Designing a nanobody against the Veg protein of Fructilactobacillus

A site made of strands and loops, with oily and polar groups side by side, poses two chemical problems at once. A binder must cover the nonpolar groups closely, and it must offer partners to the charges, amides and backbone atoms that it takes out of water. Here the site lies on the Veg protein from Fructilactobacillus, possibly a single domain of it, and the binder is a 119-residue nanobody. Every structure and outcome described below is computed, and none is measured.

Target sequence: MNLPDIKSWIKGHLGSDIKVTEQAGRKRTNEYEGVLSEVFPAVFIVDLESNEQPAQASFTYSKILTEDIEVTFINKD

Starting nanobody: QVQLVESGGGLVQAGGSLRLSCAASGSISNIFMMGWYRQAPGKQRELVAAIFDDGEIDYADSVKGRFTISRDNAKNTVYLQMNSLKPGDTAVYYCNLKLESTHRMRAYWGQGTQVTVSS

In silico complex, binder last:
């Protein structure tokens, strides 16, 4: 997929449950789960699951293109 | 702790102008985004304008060409210049600040300021 296709794909899932797996080097990954809450021209925003304090994370679409992150949309039914 | 102080709302006739201000104070570091959202009665809150740490700006289609967001980095203050106001712009306008830290971002909201545009 090219960058415009990635942006369109992400925008089409606005409001969906999302998992983002980020490469952290040396075979380590970070996982983020939550809701795709906002889509901006360069980044998208995930509202992270939180027990007491709401938190957000931002990711650039280019990191999907370079495979630094992997995005999975979670279908709950 | 972060405090957001909004000002500049009010009543204005259609075609008029208002300028909103939002000053952020407290433990401010690593600003990712400052922006304005609005919520009209019976509607969901919607983005109006955002300005990012790299200077990129995003506007809702409904306000492009009429509203201008700007930032004074020395004062941690964001402005919304609203021109050619229409009755459909009537809403409570909220300032939003997103601060970045390692693997997390925190959002802060102002109290809201009422903008009413009469015909």
């Amino acid at each position: 997929m090219n960058l415009p296709d990635i942006k369109s794909w992400i925008k089409g899932h606005l409001g969906s449950d999302i998992k983002v797996t980020e490469q952290a080097g040396r075979k380590r990954t970070n996982e983020y789960e939550g809701v795709l809450s906002e889509v901006f021209p360069a980044v998208f925003i995930v509202d992270l699951e939180s027990n007491e304090q709401p938190a957000q994370a931002s990711f650039t679409y280019s990191k999907i293109l370079t495979e630094d992150i992997e995005v999975t949309f979670i279908n709950k039914d | 702790q972060v405090q957001l102080v909004e000002s500049g709302g009010g009543l204005v006739q259609a075609g008029g102008s208002l300028r909103l201000s939002c000053a952020a104070s407290g433990s401010i570091s690593n600003i990712f985004m400052m922006g304005w959202y609005r919520q009209a009665p019976g509607k969901q809150r919607e983005l109006v304008a955002a300005i990012f740490d790299d200077g990129e700006i995003d506007y809702a289609d409904s306000v492009k060409g009429r509203f201008t967001i700007s930032r004074d980095n020395a004062k941690n203050t964001v402005y919304l210049q609203m021109n050619s106001l229409k009755p459909g712009d009537t809403a409570v306008y909220y300032c939003n600040l997103k601060l970045e830290s390692t693997h997390r971002m925190r959002a802060y909201w102002g109290q809201g300021t009422q903008v009413t545009v009469s015909s």

Residues are numbered sequentially along each chain, without an antibody numbering scheme. In the starting model, the binder's Met33 (CDR1), Leu47 (framework), Phe52 and Asp58 (both CDR2) gather around the target's loop residue Phe40. The binder's Tyr37 and Lys98 engage target Glu38, while CDR3 runs along the target from Gln53 to Gln56. Each round makes substitutions in the current lead, the best design so far, and compares the variant with it.

Round 1. Phe32Tyr, Phe52Glu, Lys98Asp and Arg106Leu together are predicted to be deleterious. In the lead, these positions contact the target's Ser58, Phe40, Glu38 and Gln53, respectively; the variant has no reliable placement. Asp98 would replace a salt bridge to target Glu38 with two facing negative charges. That is a plausible cost, but it cannot be separated from the other substitutions.

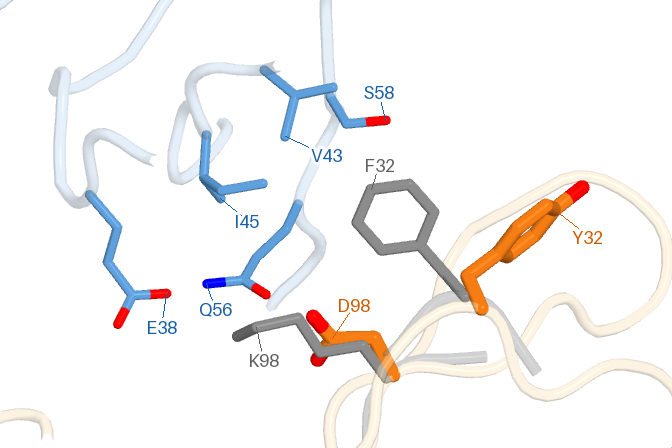
Lys98Asp and Phe32Tyr, overlaid on the earlier pose near target Glu38, Gln56 and Ser58, with old side chains gray, new ones orange and target residues blue. Here and below, any dashes link polar atoms that lie close in one sampled model; the text counts only contacts that most of the models share.

Round 2. Arg106Val, in CDR3, is predicted to be neutral. Arginine lies against target Gln53 and hydrogen bonds to it, whereas valine makes no lasting contact. The hydrogen bond therefore seems to be worth little, as is common where water competes for the same groups. The lead keeps Arg106.

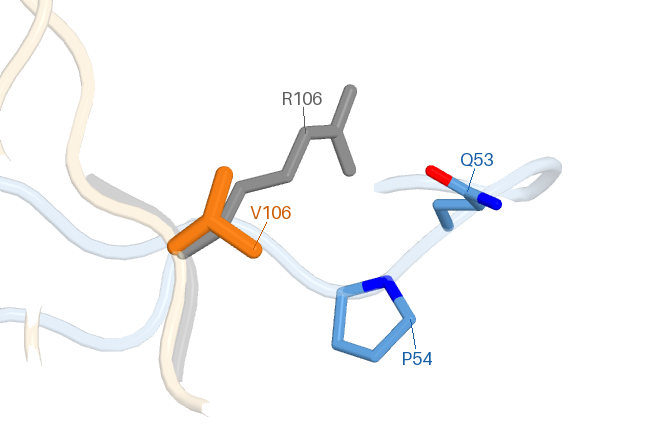
Arg106Val beside target Gln53 and Pro54.

Round 3. With Asp58Tyr, the nanobody is less likely to bind, by the model. The small CDR2 aspartate rests against target Phe40 and Pro41, and the tyrosine variant cannot be positioned with confidence. Although an aromatic ring often pairs well with such residues, this one may be too bulky for the space.

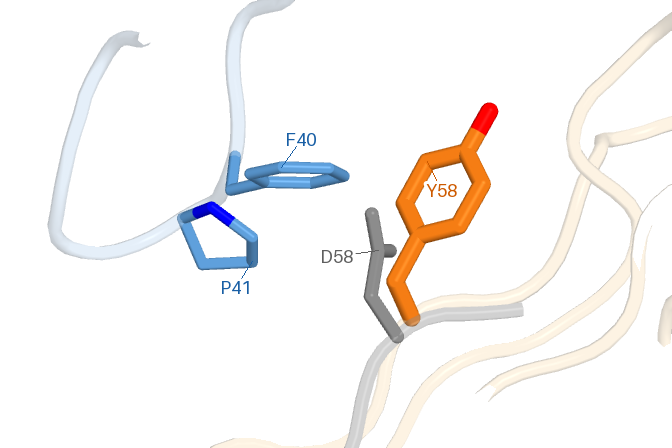
Asp58Tyr near target Phe40 and Pro41.

Round 4. Phe52Ile gives a predicted loss. The CDR2 phenylalanine sits against target Phe40, and with isoleucine the model finds no dependable arrangement. Both side chains are hydrophobic, so shape probably matters: a short, branched chain cannot offer the broad face of a ring.

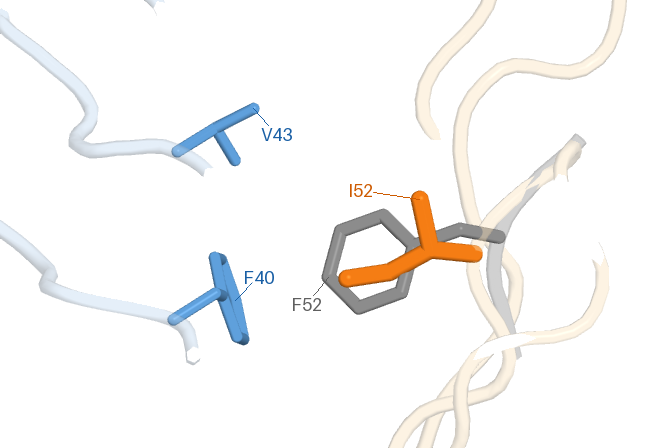
Phe52Ile near target Phe40 and Val43.

Round 5. The variant carrying Met33Ile, Phe52Leu, Lys98Arg and Arg106Lys is expected to be a weaker binder. Its placement is uncertain. Each exchange looks conservative, yet the binder's Met33 and Phe52 both cover target Phe40, and reshaping them together may spoil that fit. The effects at positions 98 and 106 remain unresolved.

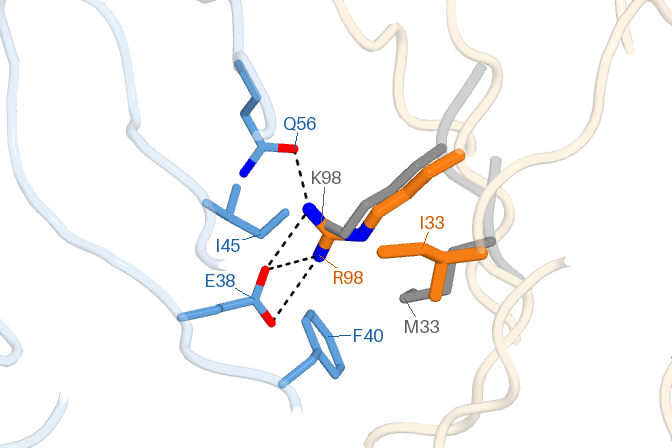
Lys98Arg and Met33Ile near target Glu38, Phe40 and Gln56.

Round 6. A predicted loss follows from Phe32Ile, Lys98Arg, Arg104Leu and Arg106Gly. The substitutions remove the CDR1 ring from target Ser58 and the CDR3 arginines from target Ala55 and Gln53, while retaining a positive charge for Glu38. No convincing complex emerges, and no single substitution can be blamed.

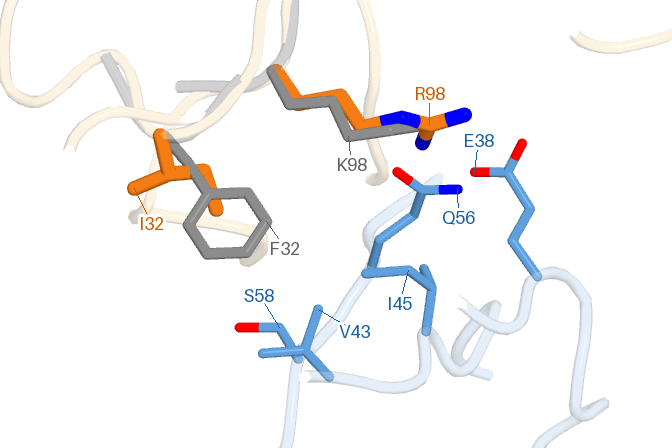
Lys98Arg and Phe32Ile, overlaid on the earlier pose near target Glu38, Ile45 and Ser58.

Round 7. Phe32Tyr alone is predicted to be deleterious. The binder's Phe32 lies against target Ser58, and adding just a hydroxyl leaves the binding mode undefined. With the target's nonpolar Val43 and Ile45 nearby, the hydroxyl may lack room or a hydrogen-bonding partner. This substitution could also have contributed to round 1.

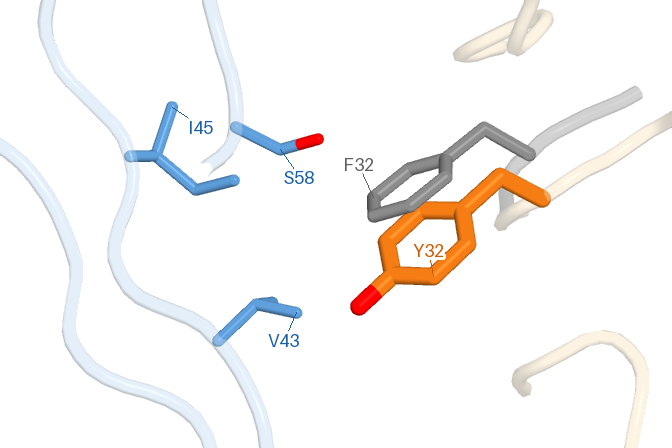
Phe32Tyr near target Val43, Ile45 and Ser58.

Round 8. Arg106Tyr is predicted to be beneficial, and the variant becomes the current lead. Tyrosine gives up the hydrogen bond to target Gln53 but still lies against that residue, and it also reaches Ala55. Since valine lost contact without penalty, the likely lesson is that a broad ring adds useful packing where the arginine contributed little.

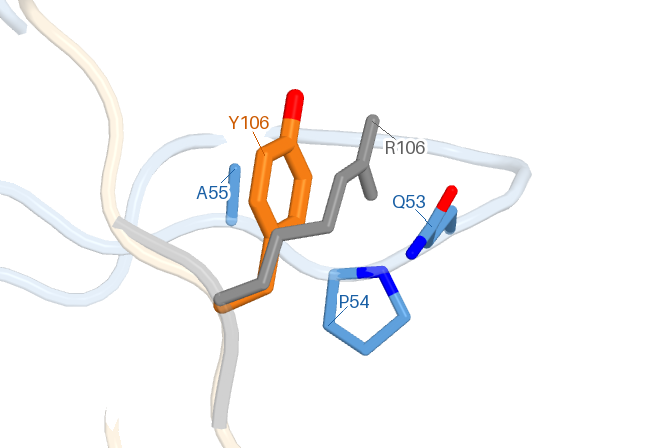
Arg106Tyr beside target Gln53, Pro54 and Ala55.

Round 9. His103Thr leaves predicted binding about the same. This CDR3 histidine only grazes the target's Asn30, Tyr32, Gln56 and Ala57, and threonine grazes all but Asn30. Exchanging one marginal contact for another apparently costs little, and His103 stays.

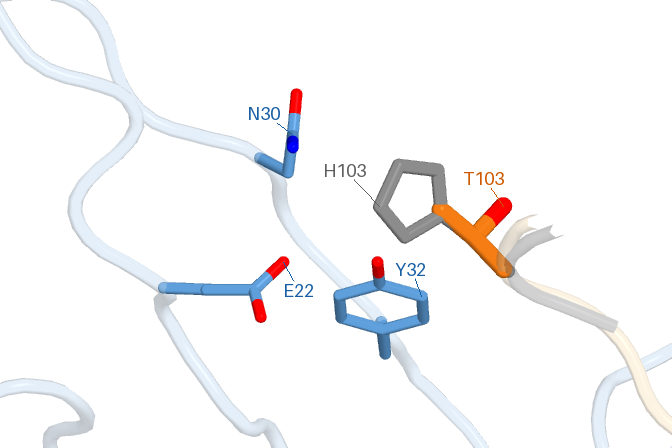
His103Thr near target Glu22, Asn30 and Tyr32.

Round 10. Combining Phe52Tyr, Asp58Gly, His103Phe and Arg104Ile produces a large predicted loss. The CDR2 substitutions add a hydroxyl beside target Phe40 and remove the side chain that meets Pro41. Those in CDR3 put nonpolar groups near the target's Tyr32 and Ala55. Without a trustworthy model of the complex, the cause remains open.

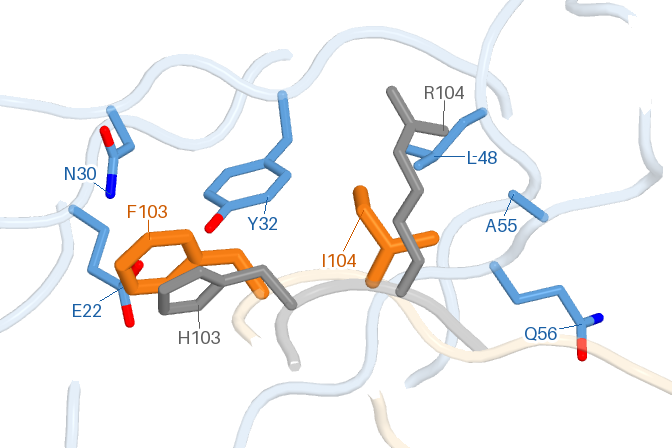
His103Phe and Arg104Ile near target Glu22, Tyr32, Leu48 and Ala55.

Round 11. Met105Leu yields a predicted gain and is carried into the current lead. Both CDR3 residues lie against target Gln56 and form a main-chain hydrogen bond with it, but leucine loses methionine's contact with Ile45. The contacts thus do not explain the gain. One possibility is that leucine, compact and less flexible, settles more easily beside the paired backbones.

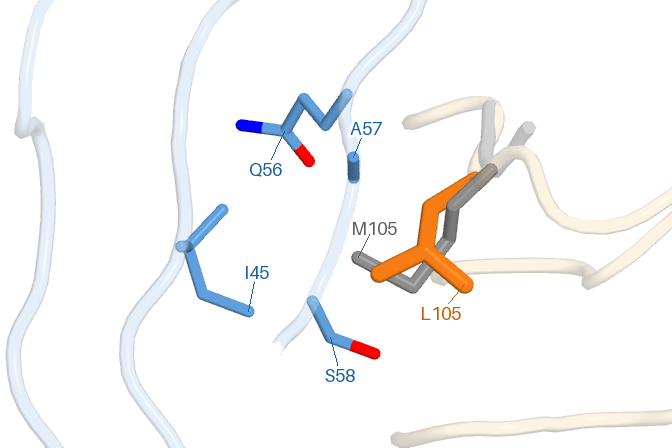
Met105Leu near target Ile45, Gln56, Ala57 and Ser58.

Round 12. With Lys98Arg, Thr102Gly, Arg104Tyr and Ala107Val, the nanobody is expected to be a much stronger binder, and all four enter the current lead. Arg98 preserves the salt bridge to target Glu38 and the hydrogen bond to Gln56. Position 102 has no steady contact before or after. Tyr104 keeps target Leu48 and exchanges Ala55 for the target's Tyr32 and Pro54. Where Ala107 merely brushed target Gln56, Val107 packs against Ala55 and Gln56 and makes a backbone hydrogen bond to Gln53.

Unchanged binder residues also respond: Phe32 reaches target Ile45, His103 hydrogen bonds to target Glu22, and Tyr106 leaves target Ala55. This suggests that CDR3 has settled more closely as a whole, perhaps helped by glycine's flexibility, although no one substitution can be credited. Arg98, present in rounds 5 and 6 as well, is evidently tolerated in this setting.

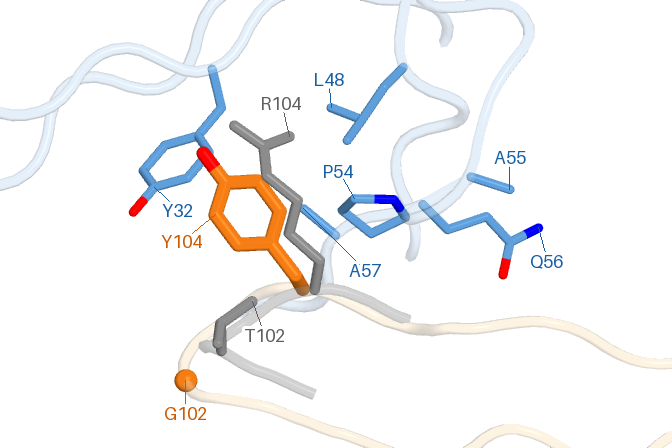
Arg104Tyr and Thr102Gly near target Tyr32, Leu48, Pro54 and Ala55.

Round 13. Phe32Leu, Phe52Tyr, Tyr106Leu and Tyr108Arg make the nanobody far less likely to bind, by the model. In the lead, Phe32 covers target Ile45 and Ser58, Phe52 meets target Phe40, Tyr106 covers target Gln53 and Pro54, and Tyr108 skims Gln53. The variant has no settled position. Altering the rings at 32, 52 and 106, each sensitive to substitution on its own, may compound the costs.

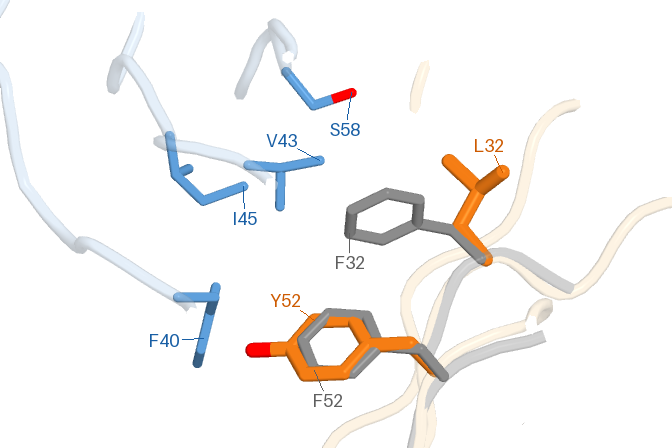
Phe32Leu and Phe52Tyr, overlaid on the earlier pose near target Phe40, Ile45 and Ser58.

Round 14. Leu105Phe is predicted to be strongly deleterious. Leucine now fits against target Gln56, Ala57 and Ser58, while its main chain hydrogen bonds to those of Ala55 and Gln56. Phenylalanine yields no credible complex. Backbone pairing demands close approach, so a rigid ring may force the chains apart where leucine and methionine can be accommodated.

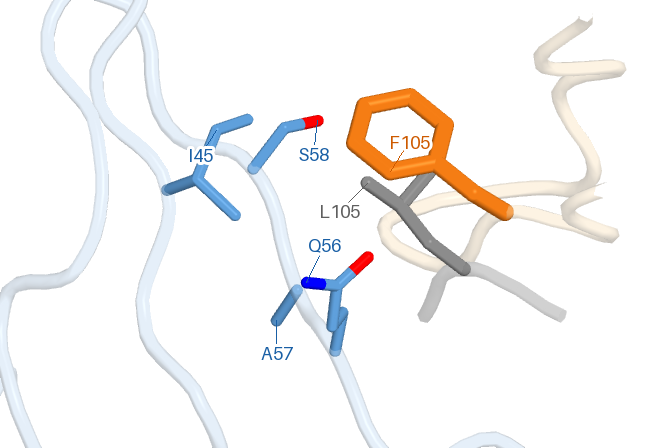
Leu105Phe near target Ile45, Gln56, Ala57 and Ser58.

Round 15. A large predicted loss accompanies Arg98Lys, Leu105Ile, Tyr106Asn and Val107Ala. Lys98 retains the bonds to target Glu38 and Gln56, and Ile105 retains leucine's packing but loses the backbone bond to Ala55. Asn106 no longer holds target Gln53 and Pro54, and Ala107 lacks valine's packing and its bond to Gln53. Elsewhere, the binder's Tyr104 leaves target Pro54 and its Phe32 gains target Val43. The salt bridge survives, so loosening along residues 105 to 107 is the likelier explanation.

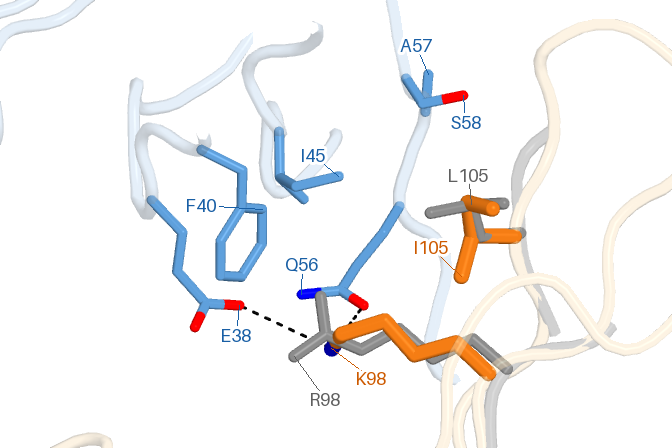
Leu105Ile and Arg98Lys near target Glu38, Gln56, Ala57 and Ser58.

Round 16. Asp58Glu is predicted to be neutral, and the lead keeps aspartate. Glutamate remains against target Pro41 but no longer meets Phe40. Taken with round 3, this suggests that the position tolerates a slightly longer acidic chain more readily than a bulky ring.

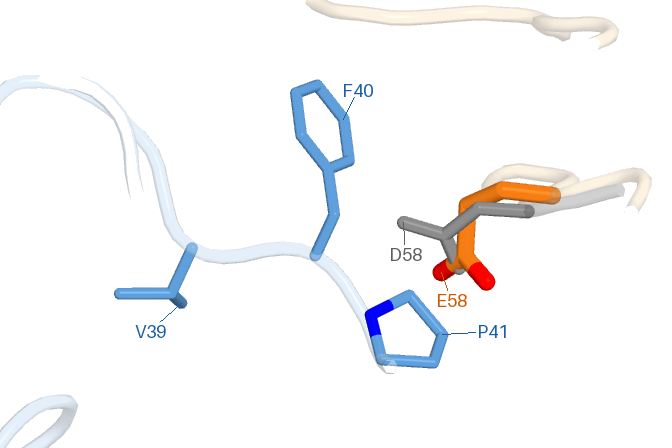
Asp58Glu near target Val39, Phe40 and Pro41.

Round 17. Tyr104Asp brings neither a predicted gain nor a predicted loss, so tyrosine is retained. Aspartate keeps the contact with target Pro54 and gives up the target's Tyr32 and Leu48. The ring's extra packing appears dispensable, making it unlikely to be the main source of the gain in round 12.

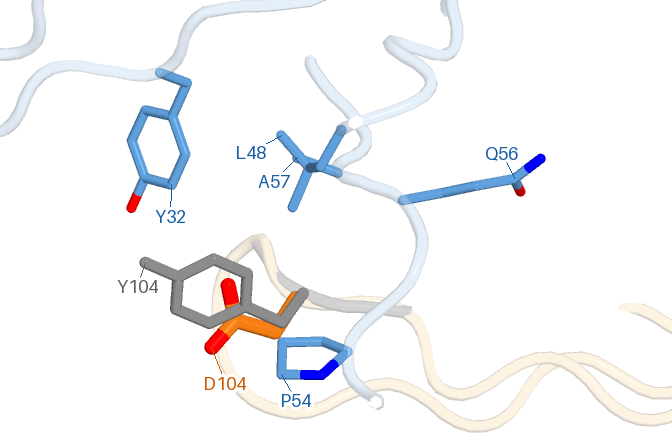
Tyr104Asp near target Tyr32, Leu48 and Pro54.

Round 18. For Tyr108Asn, the model indicates no real change in binding. This CDR3 tyrosine makes only a glancing contact with target Gln53, and asparagine makes none that persists, as befits a position at the rim of the interface. The lead is unchanged.

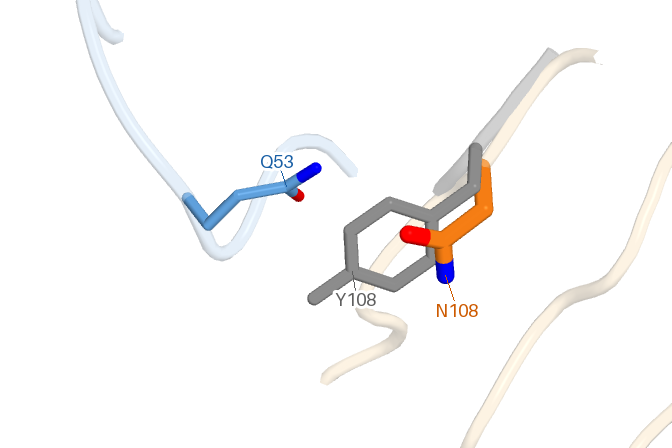
Tyr108Asn near target Gln53.

Round 19. Ala50Trp, Phe52Trp, Arg98Ala and Leu105Tyr are expected to give a much weaker binder. The variant cannot be placed reliably. Two large indoles may crowd target Phe40, which the CDR2 Ala50 only brushes, and Ala98 cannot form a salt bridge with target Glu38. Tyr105 also brings a ring to the position where phenylalanine fared badly. Any of these could contribute.

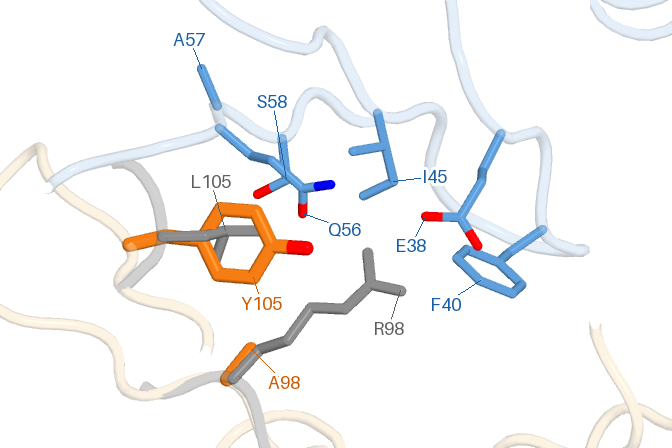
Leu105Tyr and Arg98Ala, overlaid on the earlier pose near target Glu38, Gln56 and Ser58.

The best design overall is the lead from round 12, which carries Lys98Arg, Thr102Gly, Arg104Tyr, Met105Leu, Arg106Tyr and Ala107Val. It has a confidently modelled interface and is expected to be a much stronger binder than the starting nanobody.

Final nanobody: QVQLVESGGGLVQAGGSLRLSCAASGSISNIFMMGWYRQAPGKQRELVAAIFDDGEIDYADSVKGRFTISRDNAKNTVYLQMNSLKPGDTAVYYCNLRLESGHYLYVYWGQGTQVTVSS

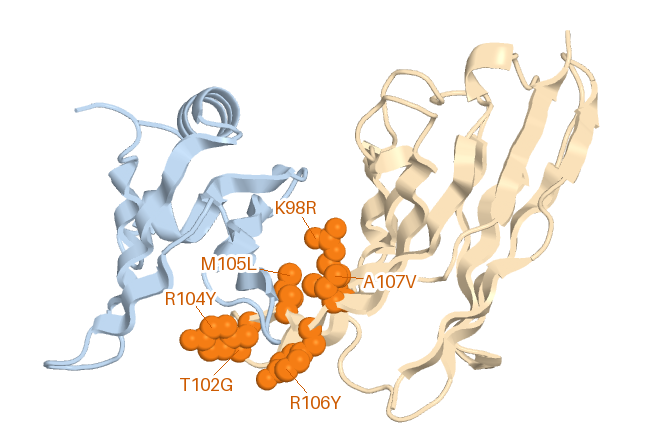
The whole final complex, with the target pale blue, the binder pale orange and the side chains that differ from the start as orange spheres.

The predictions favor a CDR3 that lies closely along the target from Gln53 to Ser58, combining backbone hydrogen bonds with well-sized side chains. Leucine is preferred at binder position 105 and tyrosine at 106. Val107 packs well, although it was never tested alone. The binder's His103 pairs with the backbone of target Ser58 and hydrogen bonds to Glu22, but its value in this closer fit is untested. Positions 104 and 108 appear tolerant.

Target Phe40 is best served by the binder's Phe52, flanked by Met33 and Leu47, with aspartate or glutamate at position 58 beside target Pro41. The binder's Phe32 suits target Ile45 and Ser58. Target Glu38 is paired with a positive side chain at position 98, arginine in the best design, and with the hydroxyl of binder Tyr37.

The predictions argue against a ring at binder position 105, tyrosine at 32 or 58, and isoleucine at 52. Removing or reversing the charge at 98 also looks unwise, though that evidence comes only from combined substitutions. On this site, the models favor a close match of shape over added bulk.